The target is a DUF1508 domain-containing protein from Apibacter, possibly just one domain of it. The site spans strands, neighbouring loops and a little helix, mixing hydrophobic patches with acidic side chains.

Target sequence: MFEIFKDKEGAFFFRLKEKNGQIILESDGYTQKTNCQKGISSVKRNSKNEDRFEVKQASNKKWMFSLKSGNGQLVGTSSYFDSETDAKNGVRTVMKTAPVSETVDLSK

Starting antibody Fv: VH: QVQLVQSGAEVKKPGASVKVSCKAFGYTFTRYLMHWVRQAPGQGLEWVGWILPRFDWEKYAQKFQGRVTMTRDTSISTAYMELSRLRSDDTAVYYCARMSLNPEGFARPVWGQGTMVTVSS VL: DIQMTQSPSSVSASVGDRVTIACRASQDHNVIVNWYQQRPGKAPQLLIYADSNLDSGVPSRFSGSGSGTDFTLTINSLQPEDFATYYCQQSNIDGSTFGGGTKLEIK

Predicted complex (target, then binder):
Amino acid sequence: MFEIFKDKEGAFFFRLKEKNGQIILESDGYTQKTNCQKGISSVKRNSKNEDRFEVKQASNKKWMFSLKSGNGQLVGTSSYFDSETDAKNGVRTVMKTAPVSETVDLSK
Amino acid sequence: QVQLVQSGAEVKKPGASVKVSCKAFGYTFTRYLMHWVRQAPGQGLEWVGWILPRFDWEKYAQKFQGRVTMTRDTSISTAYMELSRLRSDDTAVYYCARMSLNPEGFARPVWGQGTMVTVSS
Amino acid sequence: DIQMTQSPSSVSASVGDRVTIACRASQDHNVIVNWYQQRPGKAPQLLIYADSNLDSGVPSRFSGSGSGTDFTLTINSLQPEDFATYYCQQSNIDGSTFGGGTKLEIK
């Protein structure tokens, strides 16, 4: 399930939640809701291609992944994971669920 | 209001290091990339690198690899750029800037006021 | 790193003229270009994002175009307040690069 929400500046963000409510992917900020909606569409398209994901270890020894578009733009970043294996499993979860997930607009 | 406030001017000798700070106000610091860009007197803009404060995830321009370190303290919404083994050609105004990498998701850039770093013997 | 070659390095023009500024990327790597205006003593200000999109509040006499490796900024009907230096910028997940700049001087 994708959710659209606003921060204290009024910028729009999306997040992808698993069925257990856990956030697995989050966006950068958007000044316009329509662009946030296009960002969700970009996740759905790009998450079909495993090459668009990069798994890396952060400086705190936790693991994360990023999702990029075909033109190399950052589309979303993951939550922290305790291991590389968990991060790779998170990638597969996004690949399976993002293309078929519905969107809820919480920014109203 | 969205604002970036940088530390004050620095004068350094060749071989020293400098650490510039950039404090963010009025937005969620952890959710945007923070870029560092420098400009030597009378010269153009030069990208130094970026950090994503949420993860301490950074990328540096090849020219600065090995001499620059970008860090942050999320508890005080502050980014840092440290440049080591300074040379006279590192004399420049150093800007922090909040920018977006995603054109569909474009967030309007916000620039700090700049920090003059002068390297002279 | 992708290099951005910007030309000309300076241009002198009159009010009402049409000015074009070019940028070329060193690699055909799905480059996306932003354009900035910088007045003396000020931080850069965004004009055009993602090749051709005008930032809010930017006059319609500014336009951006291009694709692949070749990009242009056009100023139609130059005004006195357009005296500034202009920079192209490419960005992606691997980094960012600015062009060398174009100083626009009003005759």

All structures and binding effects here come from computation rather than measurement. Binder residues are marked HC (heavy chain) or LC (light chain) and numbered sequentially along each chain; unmarked residues are the target's. Each candidate is made from the reference, the best design so far, and compared with it.

## Candidate 1

Problem: LC Asn30, in CDR-L1, hydrogen-bonds to the Gly70 backbone and rests against Asn71. What is the predicted effect of N30S on binding?

Solution: Neutral, so the reference stays. Serine only grazes Asn71, suggesting that the lost contacts matter little.

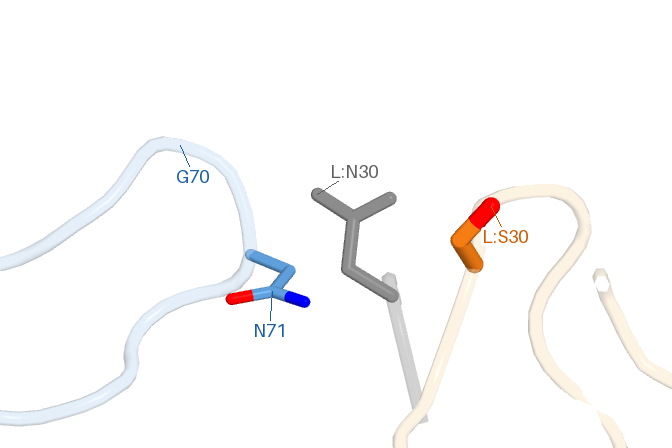
LC N30S beside Gly70 and Asn71, with the old side chain gray, the new one orange and target residues blue. These views use one predicted model apiece and draw its polar contacts as dashes; the text counts only contacts that most of the models share.

## Candidate 2

Problem: HC Gly26 grazes Glu9, HC Trp57 lies across Lys56, Met64, Ser66 and Leu74, and HC Leu101 meets Leu74. Are G26K, W57S and L101Y, one in each heavy CDR, together likely to strengthen binding?

Solution: No, they are predicted to weaken it greatly and are dropped. No reliable bound arrangement emerges. Losing tryptophan's broad surface is a plausible cause, but no substitution is isolated.

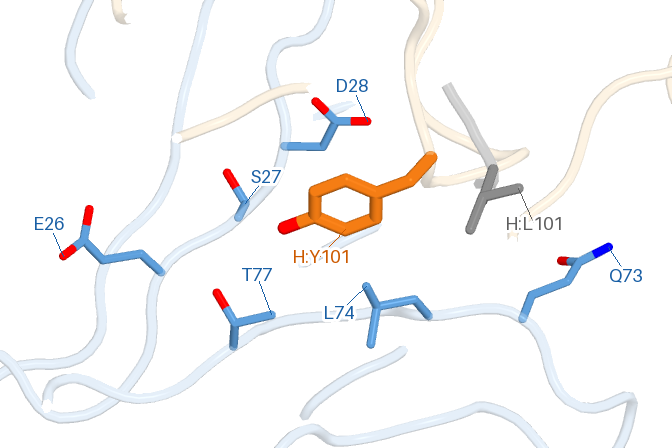
HC L101Y with Asp28, Gln73 and Leu74.

## Candidate 3

Problem: LC Ile32, in CDR-L1, rests against Asn71 and Gln73. After I32L, does the binder attach better?

Solution: No, it is expected to attach about as before, and isoleucine stays. Leucine merely brushes Gln73, so close packing here seems dispensable.

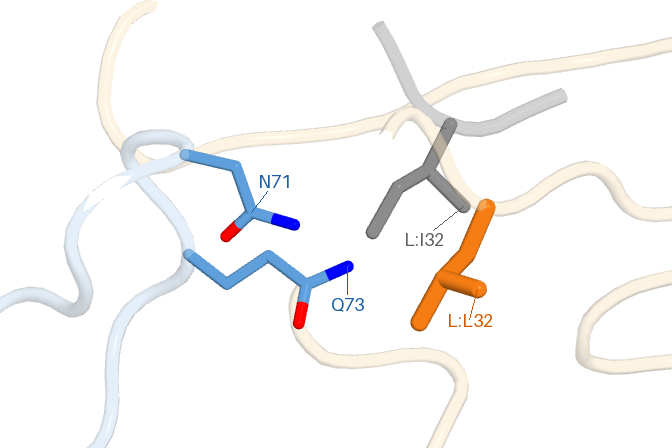
LC I32L with Asn71 and Gln73.

## Candidate 4

Problem: HC Gly105, in CDR-H3, skims Gly29, Tyr30 and Asn35. Is G105D a gain or a loss for binding?

Solution: A large predicted loss, so glycine stays. The complex cannot be modelled with confidence. There may be no room for a charged side chain, or the loop may need glycine's flexibility.

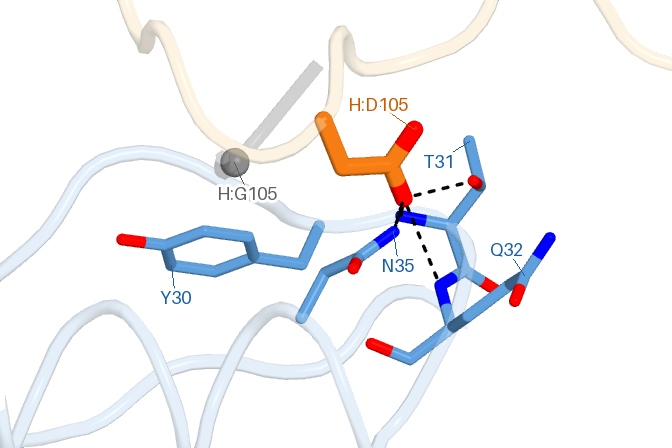
HC G105D with Tyr30, Thr31 and Asn35.

## Candidate 5

Problem: HC Phe55, in CDR-H2, sits against Met64, Thr77 and Tyr80. Would F55L make a stronger or weaker binder?

Solution: Far stronger in the prediction, and this becomes the reference. Leucine keeps Met64 and Tyr80, and its backbone takes over a hydrogen bond to Tyr80 from HC Arg54. HC Trp57 now reaches Thr77, while HC Asp56 loses its packing with Ser59. The smaller side chain probably lets the loop seat better.

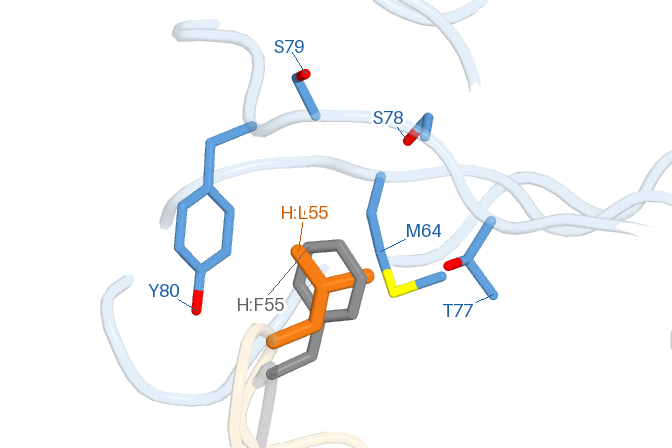
HC F55L with Met64, Thr77 and Tyr80.

## Candidate 6

Problem: HC Arg108, in CDR-H3, lightly touches Thr31. What is the computed effect of R108N on binding?

Solution: Positive, and it is carried forward. Asparagine touches Thr31 just as lightly, so the contacts do not explain the gain.

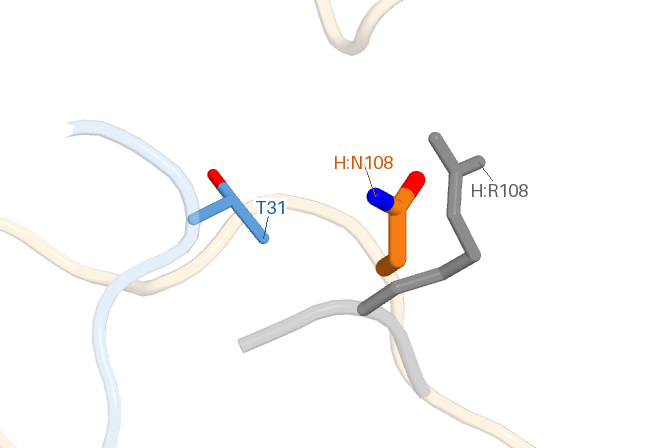
HC R108N with Thr31.

## Candidate 7

Problem: In the current reference, HC Leu55 contacts Met64, Thr77 and Tyr80. Is L55I likely to strengthen binding?

Solution: No, it is predicted to weaken it, so leucine stays. Isoleucine has the same neighbours but loses the backbone hydrogen bond to Tyr80, while HC Arg54 gains one to the Thr77 backbone. Branching nearer the main chain may shift the loop unfavorably.

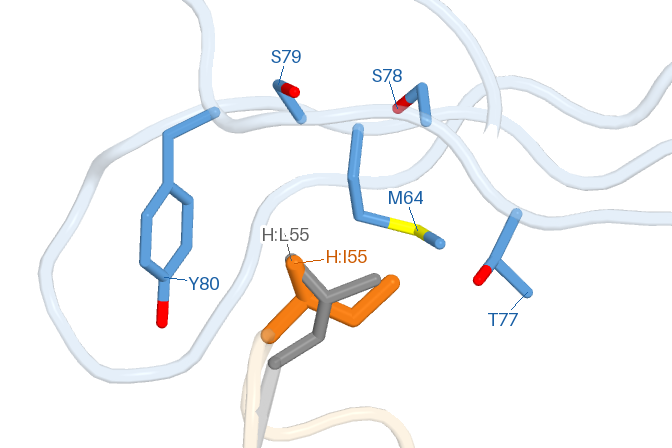
HC L55I with Met64, Thr77 and Tyr80.

## Candidate 8

Problem: In CDR-H1, HC Tyr27 meets Glu9, and HC Arg31 lies on Phe5 and Phe13 near Arg15. In CDR-H2, HC Lys59 is close to Lys56. After Y27A, R31E and K59R, does the binder attach better?

Solution: No, it is expected to attach less well, and the reference stands. HC Arg59 forms a salt bridge with Glu54, and contacts appear elsewhere with Glu9, Asp28 and Tyr30. However, HC Ala27 hardly reaches Glu9, while HC Glu31 loses Phe5 and lies near the similarly negative Glu26. Lost packing and repulsion may outweigh the gains, though the substitutions cannot be judged separately.

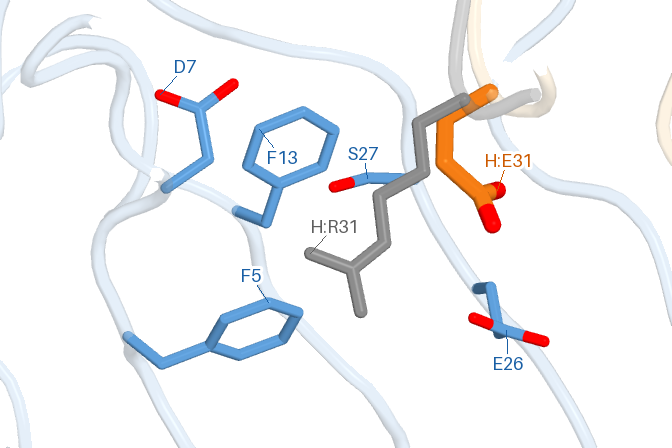
HC R31E with Phe5, Phe13 and Glu26.

## Candidate 9

Problem: HC Arg54, in CDR-H2, forms a salt bridge with Glu26 and hydrogen-bonds to Thr77 and the Ser78 backbone. Is R54S a gain or a loss?

Solution: A predicted loss, so arginine stays. Serine only brushes Tyr80; short and uncharged, it apparently cannot replace that polar network.

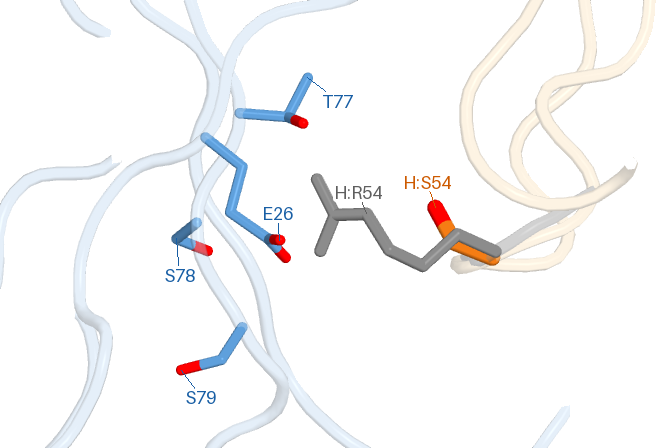
HC R54S with Glu26, Thr77 and Ser78.

## Candidate 10

Problem: LC Asn92, in CDR-L3, rests on Gly72. Would N92D make a stronger or weaker binder?

Solution: Neither; modelled binding is comparable, and the reference stands. The similarly sized aspartate keeps the Gly72 contact, which may be why. HC Tyr32 gains a hydrogen bond to Glu9 without evident benefit.

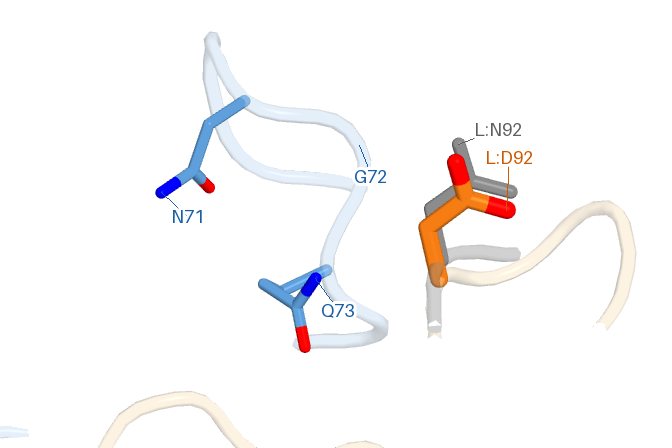
LC N92D with Asn71, Gly72 and Gln73.

## Candidate 11

Problem: HC Leu55 contacts Met64, Thr77 and Tyr80, HC Leu101 meets Leu74, and LC Ile32 meets Asn71 and Gln73. What is the computed effect of combining HC L55F, HC L101H and LC I32Y?

Solution: Strongly negative, and none is kept. HC Phe55 returns the Tyr80 hydrogen bond to HC Arg54, HC His101 only skims Asp28, Gln73 and Leu74, and LC Tyr32 retains just Gln73. Other packing with Glu26 and Thr77 disappears. Reversing candidate 5 probably contributes, as may poorer hydrophobic cover for Leu74.

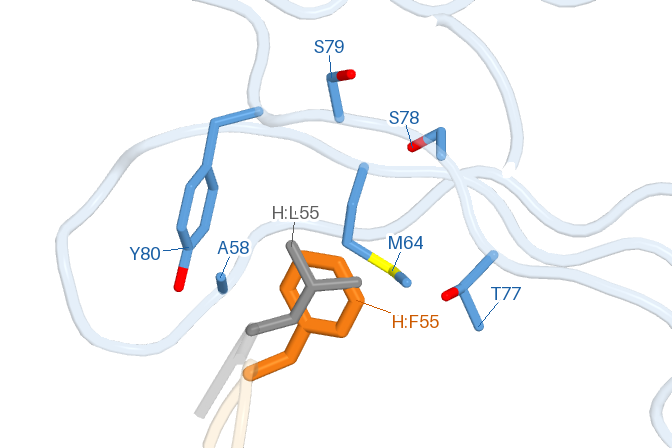
HC L55F with Met64, Thr77 and Tyr80.

## Candidate 12

Problem: HC Leu33, in CDR-H1, grazes Asp28 and Leu74. In CDR-H3, HC Phe106 skims Gly29 through Thr31, and HC Ala107 brushes Thr31. Are L33F, F106G and A107P together likely to strengthen binding?

Solution: Yes, as predicted here, and all join the reference. HC Phe33 presses against Asp28 and Leu74, HC Pro107 meets Gly29, and HC Gly106 remains in light contact. The HC Leu101 backbone gains a hydrogen bond to Asp28. Fuller packing and a reshaped loop may both help, but the credit belongs to the set.

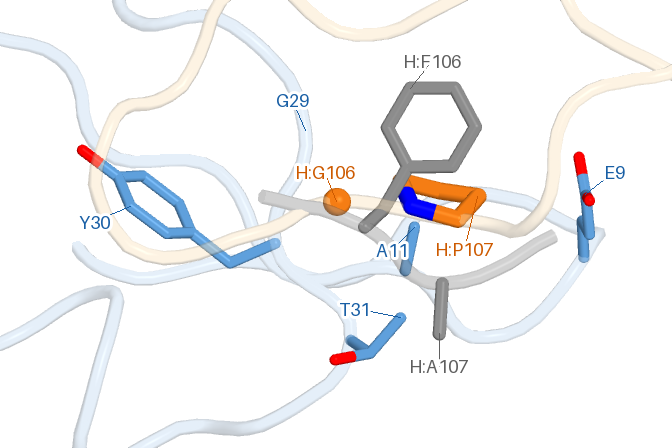
HC A107P and F106G with Gly29, Tyr30 and Thr31, the old binder laid onto the new pose.

## Candidate 13

Problem: HC Leu55 sits against Met64, Thr77 and Tyr80, LC Ile32 meets Gln73, and LC Asn92 now grazes Gly72 and Gln73. After HC L55M, LC I32M and LC N92Y, does the binder attach better?

Solution: No, it is expected to attach less well, and the reference stands. HC Met55 trades Thr77 for Ser79 and makes a backbone hydrogen bond to Tyr80, while both new LC residues make only glancing contact. HC Trp57 and HC Leu101 lose Leu74, and HC Arg54 loses its bond to Thr77. These losses may explain the result, without singling out a substitution.

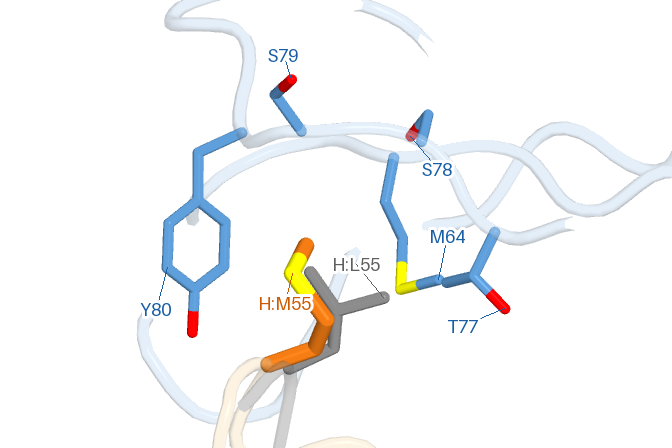
HC L55M with Met64, Thr77, Ser79 and Tyr80.

## Candidate 14

Problem: HC Arg54 still engages Glu26, Thr77 and Ser78. Is R54P a gain or a loss?

Solution: A large predicted loss, so arginine stays. Proline offers only a backbone hydrogen bond to Tyr80. Packing with Leu74 and the LC Ser91 bond to Gln73 are lost, despite gains such as a salt bridge between LC Asp94 and Lys68. Proline may distort the loop as well as remove arginine's network.

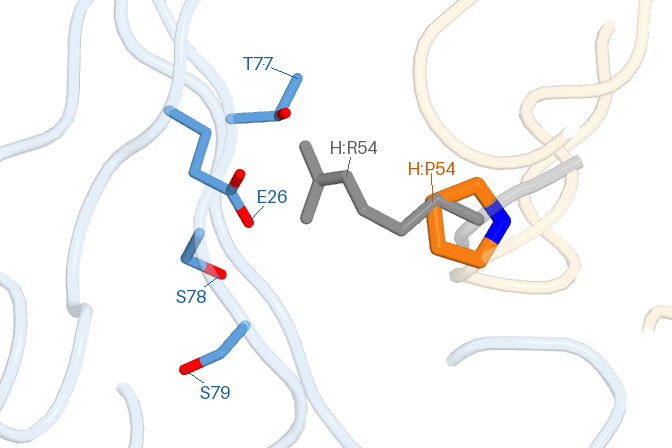
HC R54P with Glu26, Thr77 and Ser78.

## Candidate 15

Problem: HC Thr30, in CDR-H1, has no lasting contact with the target. Would T30L make a stronger or weaker binder?

Solution: Neither; predicted binding is comparable, and threonine stays. Leucine does not engage the target either, which probably accounts for the result.

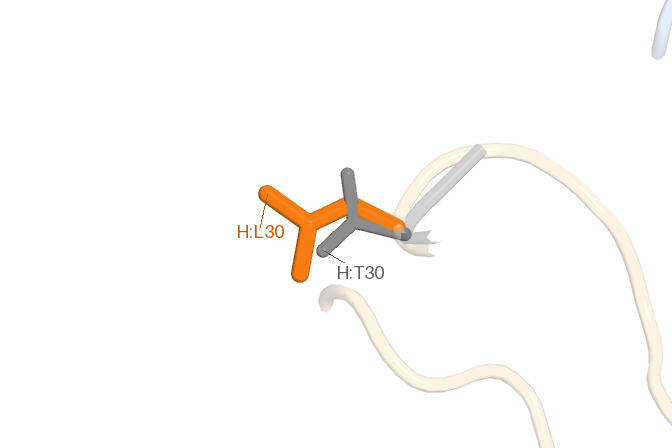
HC T30L, with no target residue close enough to draw.

## Candidate 16

Problem: HC Tyr32, in CDR-H1, hydrogen-bonds to Asp7 and leans on Phe13. What is the computed effect of Y32D?

Solution: Negative, so tyrosine stays. Aspartate loses both contacts and brings a like charge near Asp28, probably a costly exchange. LC contacts with Gln73 and Lys68 also lapse, though HC Gly105 gains a backbone hydrogen bond with Thr31.

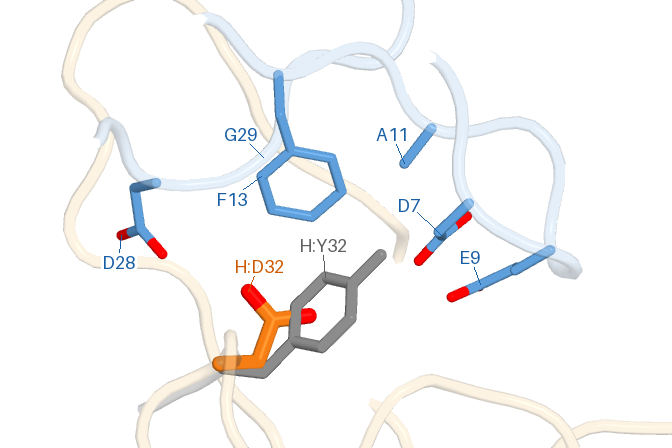
HC Y32D with Asp7, Phe13 and Asp28.

## The resulting design

Candidate 12 is the overall best, predicted to bind far better than the start. It carries HC L33F, F55L, F106G, A107P and R108N, with the LC unchanged.

Final sequence: VH: QVQLVQSGAEVKKPGASVKVSCKAFGYTFTRYFMHWVRQAPGQGLEWVGWILPRLDWEKYAQKFQGRVTMTRDTSISTAYMELSRLRSDDTAVYYCARMSLNPEGGPNPVWGQGTMVTVSS VL: DIQMTQSPSSVSASVGDRVTIACRASQDHNVIVNWYQQRPGKAPQLLIYADSNLDSGVPSRFSGSGSGTDFTLTINSLQPEDFATYYCQQSNIDGSTFGGGTKLEIK

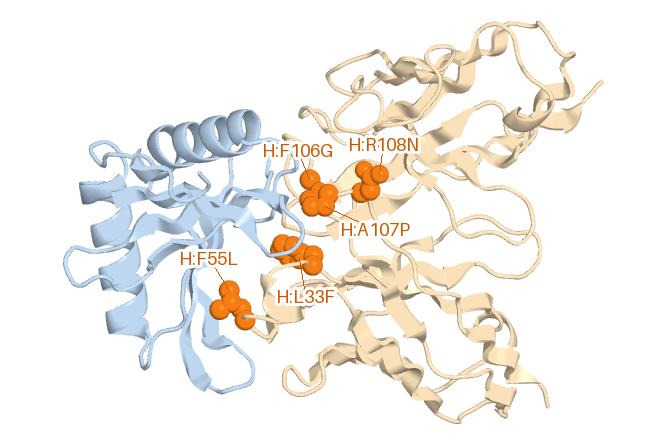
The whole final complex, with the target pale blue, the binder pale orange and side chains that differ from the start as orange spheres.

## What this target wants

In CDR-H2, the predictions favor HC Arg54, long and positive, for Glu26, Thr77 and Ser78. Beside it, HC Leu55 suits Met64 and Tyr80 better than phenylalanine or isoleucine does. They also favor aromatic HC Tyr32 at Asp7 and Phe13, tiny HC Gly105 and, for unclear reasons, HC Asn108 over arginine.

On the weaker evidence of combined substitutions, they favor hydrophobic HC Phe33, Trp57 and Leu101 around the target's Leu74, along with HC Gly106 and HC Pro107. HC position 30 and LC positions 30, 32 and 92 tolerate the single substitutions tried.

The predictions argue against placing acidic side chains near Glu26 or Asp28, putting aspartate at HC position 105, shortening HC Arg54 or replacing it with proline, and uncovering Leu74.